# Fitting a helical minibinder to a DUF2922 protein

A lone tyrosine sits in a loop of the target site, which also takes in a helix, some strands and many leucines. The target is a DUF2922 domain-containing protein from Holzapfeliella floricola, and the design is a 67-residue minibinder.

Target sequence: MTNETLTLQLEFKDAEKKTRQLNLEHTKQDLSAELVQQAMNQIVTSHLIDKKGVDAYQSPQAARYIRRTVSDVFAAAKN

Starting binder: EEIEYGIASLFLKFKKTFKKKGSKLSFKTKKKIENFFEKLEKEGVTEELFELIIDIAISILEEEVNN

Modelled complex:
Amino acid sequence: MTNETLTLQLEFKDAEKKTRQLNLEHTKQDLSAELVQQAMNQIVTSHLIDKKGVDAYQSPQAARYIRRTVSDVFAAAKN
Amino acid sequence: EEIEYGIASLFLKFKKTFKKKGSKLSFKTKKKIENFFEKLEKEGVTEELFELIIDIAISILEEEVNN
């Protein structure tokens, strides 16, 4: 059984200097840093989400791949 | 009539998701999102960049709805 997931986590700061993280669960492997930065910059400059007059995604901070593996110690059979 | 089917397909994917989740957004926000992607499509960004931007935008919309 393949119990692996690959997530690309994008980290932004909002206009209040708080960290906001987005997880892209259906992402291509091996995206270049340049491509990811270009995409994040496009999102930032677009000002897509403005909550209460606050730019929720103001500046890109980091992008990282998170690889999650699940290994069952036990899994109950049905019935 | 040579259309970039990759970009058009990605834009259609976004529009379907946006229509479903975007009903919970303000009119100003919906308009911003629509104008942003229409501008990107006209600028002729690569399919890879466009797809990634769409994935990010969908993730933002999901966060807006769920938390």
């Amino acid at each position: 059984m393949t119990n692996e997931t690959l997530t690309l986590q994008l980290e932004f700061k909002d206009a209040e200097k708080k960290t906001r993280q987005l997880n892209l669960e259906h992402t291509k492997q091996d995206l270049s840093a340049e491509l990811v930065q270009q995409a994040m910059n496009q999102i930032v400059t677009s000002h897509l989400i403005d909550k209460k007059g606050v730019d929720a995604y103001q500046s890109p901070q980091a992008a990282r791949y998170i690889r999650r593996t699940v290994s069952d110690v036990f899994a109950a059979a049905k019935n | 009539e040579e259309i970039e089917y990759g970009i058009a397909s990605l834009f259609l994917k976004f529009k379907k998701t946006f229509k479903k989740k975007g009903s919970k957004l303000s009119f100003k926000t919906k308009k911003k999102i629509e104008n942003f992607f229409e501008k990107l499509e006209k600028e002729g960004v690569t399919e890879e960049l466009f797809e990634l931007i769409i994935d990010i935008a969908i993730s933002i919309l999901e966060e807006e709805v769920n938390n």

Every structure here, and every verdict on binding, is computed rather than measured. Each round makes substitutions in the parent, the best binder so far, which changes only when a variant beats it.

## Along the target's helix and flanking loops

Round 1: do F36D, E48Y and E63W help or hurt?

Result: They are predicted to hurt. On binder helix 2, F36 lies against target Q42, S46 and L48, whereas aspartate only grazes S46, probably sacrificing hydrophobic burial. On helix 3, position 48 moves from target L35 to K28, and position 63 trades a hydrogen bond with target Y57 for contact with R20.

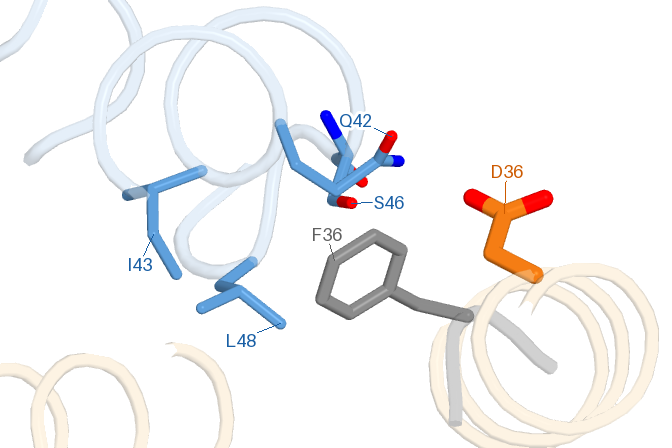
F36D beside target Q42, S46 and L48, with the old side chain gray, the new one orange and target residues blue. The close-ups each come from a single predicted structure, whose polar contacts are dashed; a bond that most other predictions lack is treated as absent in the text.

Round 2: do E51D, L52V and S59N improve, impair or maintain binding?

Result: They likely maintain predicted binding. The shorter acid keeps the salt bridge to target K28. Valine loses target V36 but still covers L31, L35 and A39, while asparagine settles against target L24.

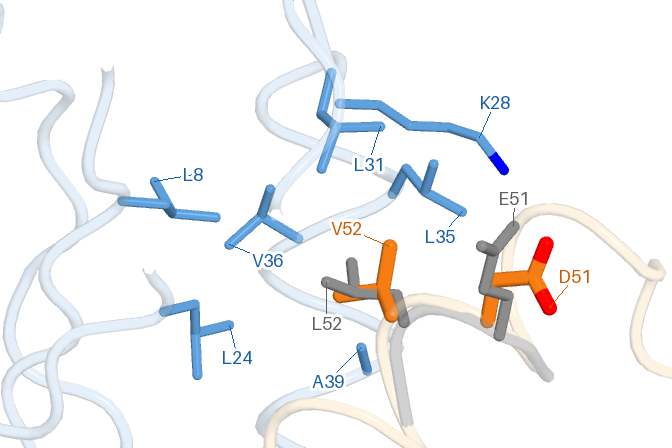
L52V and E51D near target K28, L31, L35, V36 and A39.

Round 3: how do K32H and L49F rate: helpful, harmful or neutral?

Result: Neutral, as modelled. Histidine gains hydrogen bonds to the target backbone at S46 and H47, without evident net benefit. Phenylalanine covers target L35, Q38 and A39 as leucine does, suggesting room for another hydrophobic shape.

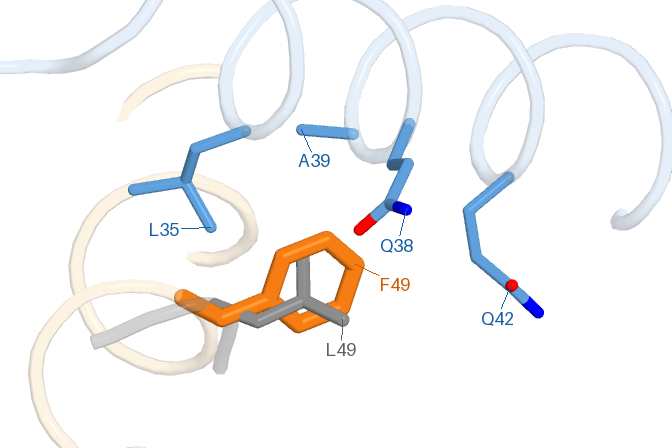
L49F beside target L35, Q38 and A39.

Round 4: is binding gained or reduced with L40H, I53Y and I56F?

Result: Predicted binding is reduced. Histidine meets target Q42, and tyrosine retains target A39 and Q42. Position 56 keeps target I43 but exchanges L10 and A39 for F12, L22 and L48. The rings may be too bulky for the original fit.

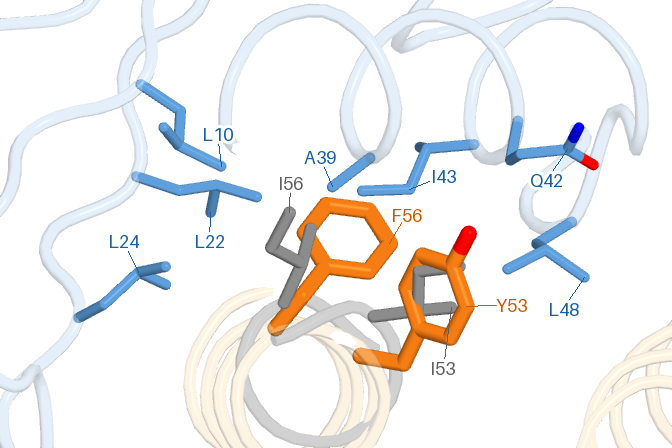
I56F and I53Y among target L10, L22, A39, Q42 and I43.

Round 5: would E51W and L52E make the binder better?

Result: Probably not; it is predicted to be far worse. The variant cannot be placed reliably, so its contacts are unknown. Tryptophan cannot keep the salt bridge to target K28, and glutamate would bring charge into the greasy patch of target L31, L35, V36 and A39.

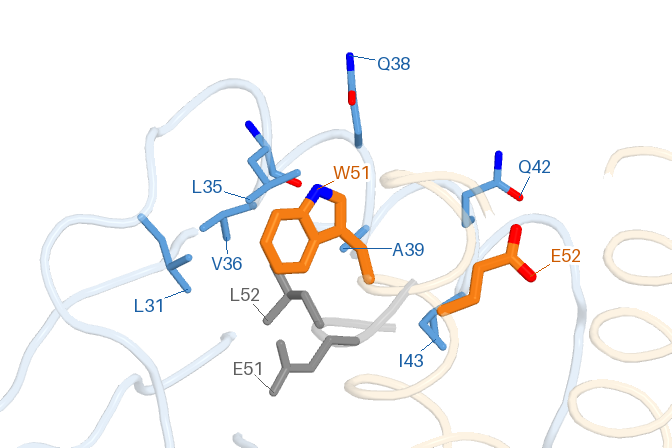
L52E and E51W laid onto the parent's pose, near target L31, L35, V36 and A39.

## Around target Q42 and L48

Round 6: do I33F and F36L help or hurt?

Result: They help in the prediction, and both enter the parent. Both helix 2 positions keep touching target L48, although position 36 lets go of target Q42. Binder K39 gains a hydrogen bond to that glutamine, and binder K32 and I60 reach target L48 and I43, respectively. Moving the ring one helical turn may seat the binder better.

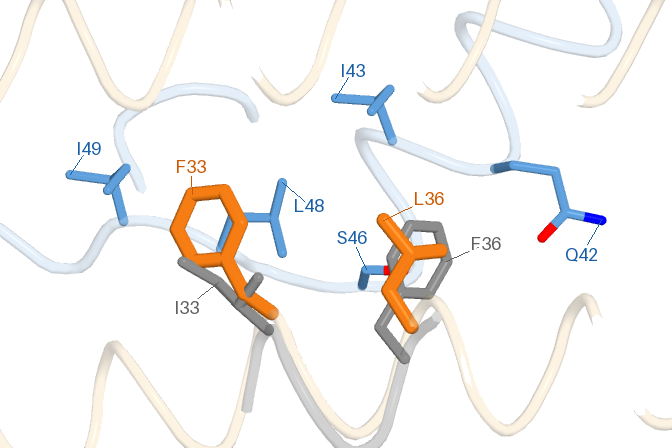
F36L and I33F beside target Q42, S46, L48 and I49.

Round 7: do F33V, I53T and S59D improve, impair or maintain binding?

Result: They are expected to impair it. Valine only brushes target L48, which binder L36 also loses. Position 53 swaps target A39 for I43, and aspartate lands against target L24. Thinner hydrophobic packing is a plausible cause.

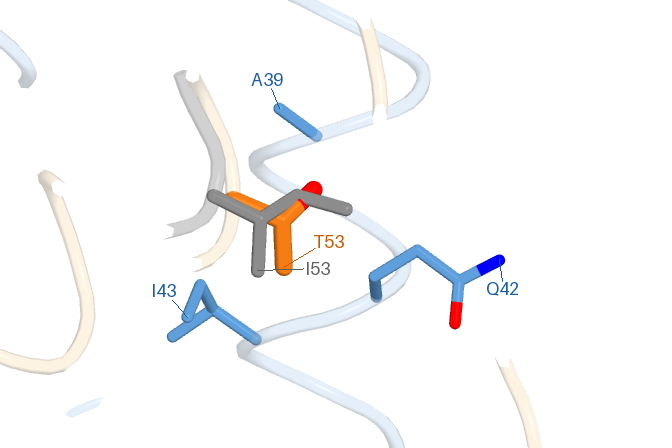
I53T beside target A39, Q42 and I43.

Round 8: how do L36Q and E48W rate: helpful, harmful or neutral?

Result: Very harmful, as modelled. Glutamine keeps target S46 but loses L48, and the contacts that binder K32, K39 and I60 gain in round 6 disappear. Tryptophan spreads across target K28, L31 and L35. As in round 1, a polar residue at 36 is suspect, but both rounds also change position 48.

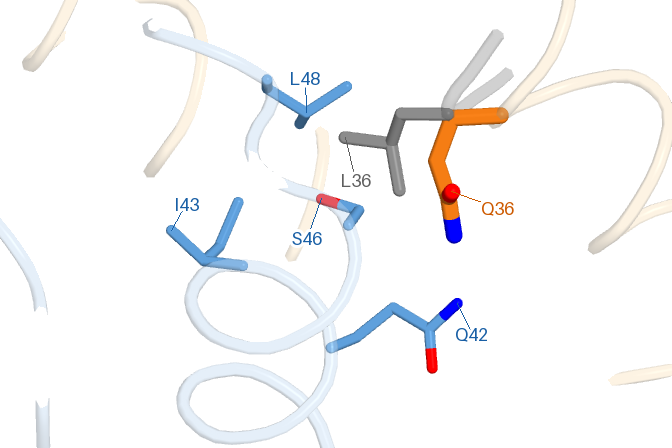
L36Q beside target Q42, S46 and L48.

Round 9: is binding gained or reduced with L49K and I56Q?

Result: Predicted binding is sharply reduced. No trustworthy arrangement of the complex emerges. In the parent, L49 covers target L35, Q38 and A39, and I56 covers target L10, A39 and I43. Burying charged or polar groups on these mostly nonpolar surfaces is probably costly.

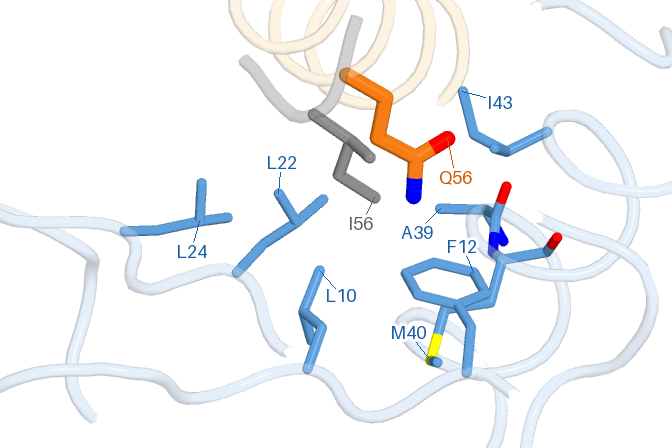
I56Q laid onto the parent's pose, near target L10, A39 and I43.

Round 10: would F33V, L40N and N67Y make the binder better?

Result: Probably not; the prediction looks worse. Valine still touches target L48, but binder L36 loses it, as in the earlier F33V variant. Asparagine gains a hydrogen bond to target Q42 while binder K39 loses its own. The terminal tyrosine finds no lasting partner.

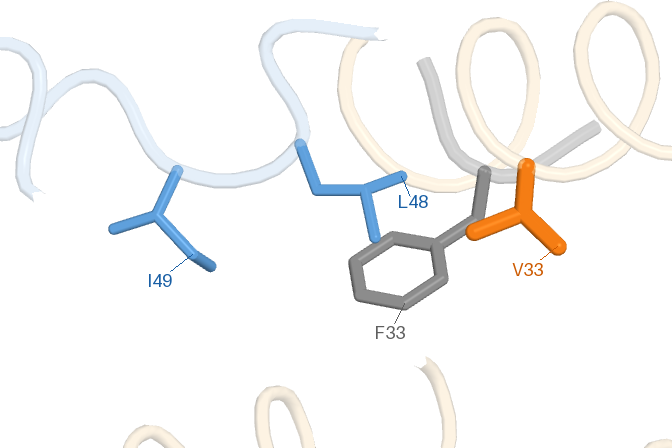
F33V beside target L48 and I49.

## The target's strands and nearby loops

Round 11: do K32R and S59K help or hurt?

Result: Neither, by prediction, so the parent stays. Arginine keeps target L48 and adds a hydrogen bond to the backbone of H47. Lysine lies along target L22 and L24, which serine scarcely reaches. The cost of ordering long, flexible side chains may offset these contacts.

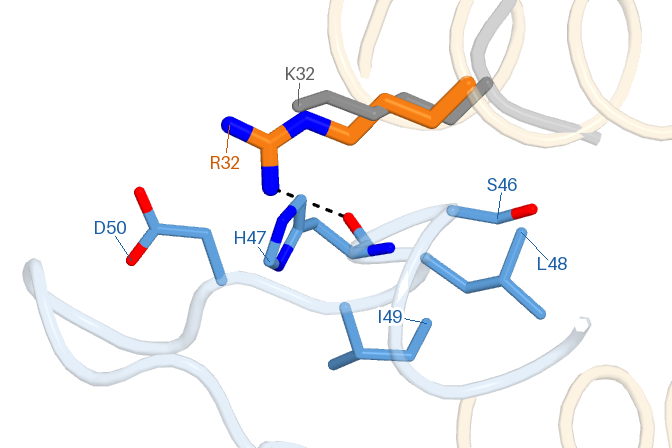
K32R beside target S46, H47 and L48.

Round 12: do D55N and E63V improve, impair or maintain binding?

Result: They are predicted to improve it, and both are carried forward. Position 55 only skims target L24, before and after. Valine replaces a glancing contact with target Y57 by packing against L22, a natural hydrophobic partner. Next door, binder E64 gains hydrogen bonds to target K51 and Y57, so part of the benefit may be indirect.

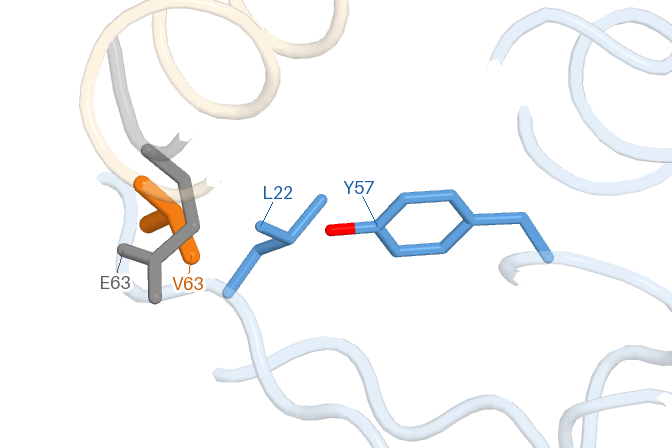
E63V beside target L22 and Y57.

Round 13: how do E48P and E64A rate: helpful, harmful or neutral?

Result: Harmful, as computed. Proline still touches target L35 but loses L31. Alanine gives up salt bridges to target R20 and K51 and the hydrogen bond to Y57, hardly reaching even I49. Binder V63 also slips off target L22.

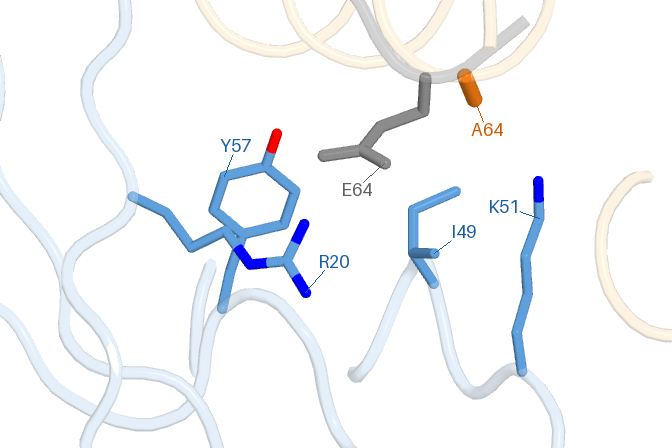
E64A among target R20, I49, K51 and Y57.

Round 14: is binding gained or reduced with S59K and E64A?

Result: Modelled binding is reduced. Lysine adds contact with target L24, but alanine again dismantles the glutamate's polar network. E64A is the likelier cause, since it is common to this setback and the previous one.

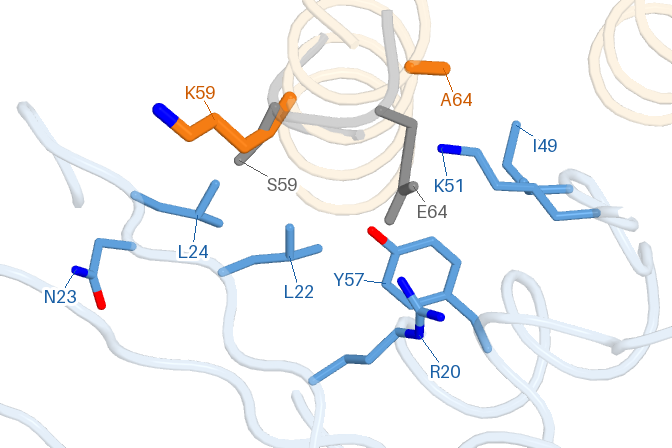
E64A and S59K near target R20, L22, L24, K51 and Y57.

Round 15: would F33L and E64V make the binder better?

Result: Probably not; the prediction looks far worse. Leucine keeps target L48 but loses I49. Valine retains only target I49 from the glutamate's partners. Binder L36, I60 and V63 all lose contacts too, suggesting a wider loosening.

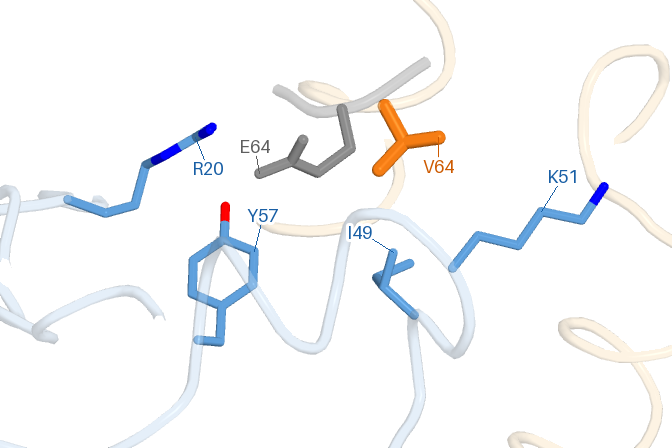
E64V among target R20, I49, K51 and Y57.

Round 16: do T29S, L49M and E64L help or hurt?

Result: They are predicted to hurt badly. Position 29 remains at the fringe, and methionine preserves the contacts of position 49. Leucine at 64 touches target I49 but cannot pair with R20 or K51, so hydrophobic bulk seems a poor replacement for the acid.

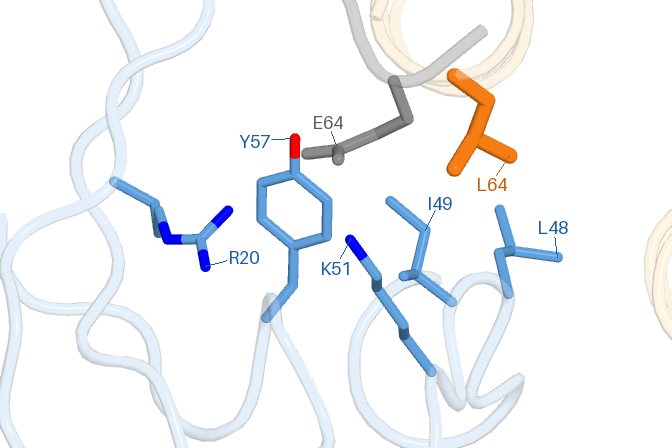
E64L among target R20, I49, K51 and Y57.

Round 17: do E1S, K32R and S59K improve, impair or maintain binding?

Result: They are expected to improve it, and all are kept. Arginine adds packing against target H47 while retaining the backbone hydrogen bond, and lysine adds target L24. Position 1 has no stable target contact either way. K32R with S59K is neutral in round 11, and the contacts do not settle whether E1S or the newer parent makes the difference.

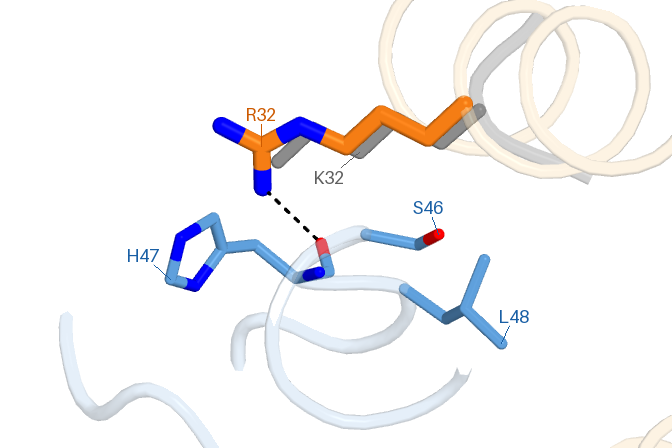
K32R beside target S46, H47 and L48.

## The whole interface

The best design comes from round 17. It carries E1S, K32R, I33F, F36L, D55N, S59K and E63V, has a confidently modelled interface, and is predicted to be far better than the start.

Final binder: SEIEYGIASLFLKFKKTFKKKGSKLSFKTKKRFENLFEKLEKEGVTEELFELIINIAIKILEVEVNN

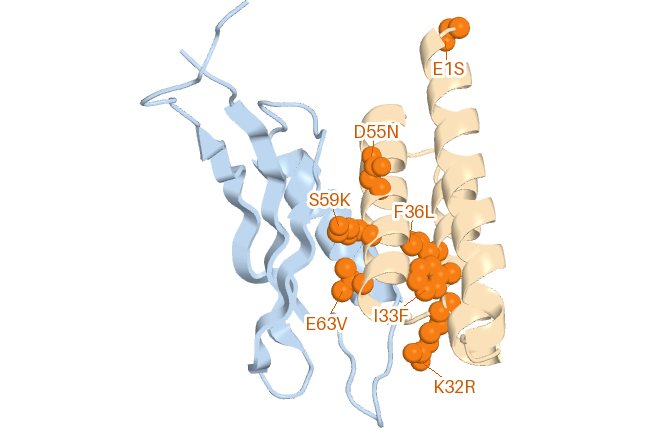
The final complex, with the target pale blue, the binder pale orange and side chains that differ from the start as orange spheres.

The predictions favor a hydrophobic stripe on binder helix 3, where L49, L52, I53, I56 and I60 cover the target's helix and strands and V63 reaches target L22. On helix 2, they favor F33 and L36 around target L48. Binder position 64 does best as glutamate, facing target R20, K51 and Y57, while long basic side chains fit at 32 and 59.

Because substitutions come in groups, lessons about single positions are inferences. Modest hydrophobic swaps at binder 49 and 52 look tolerable. The predictions argue against polar residues at 36 or within the stripe, aromatic rings at 53 and 56 together, a smaller side chain at 33, and losing the acid at 64.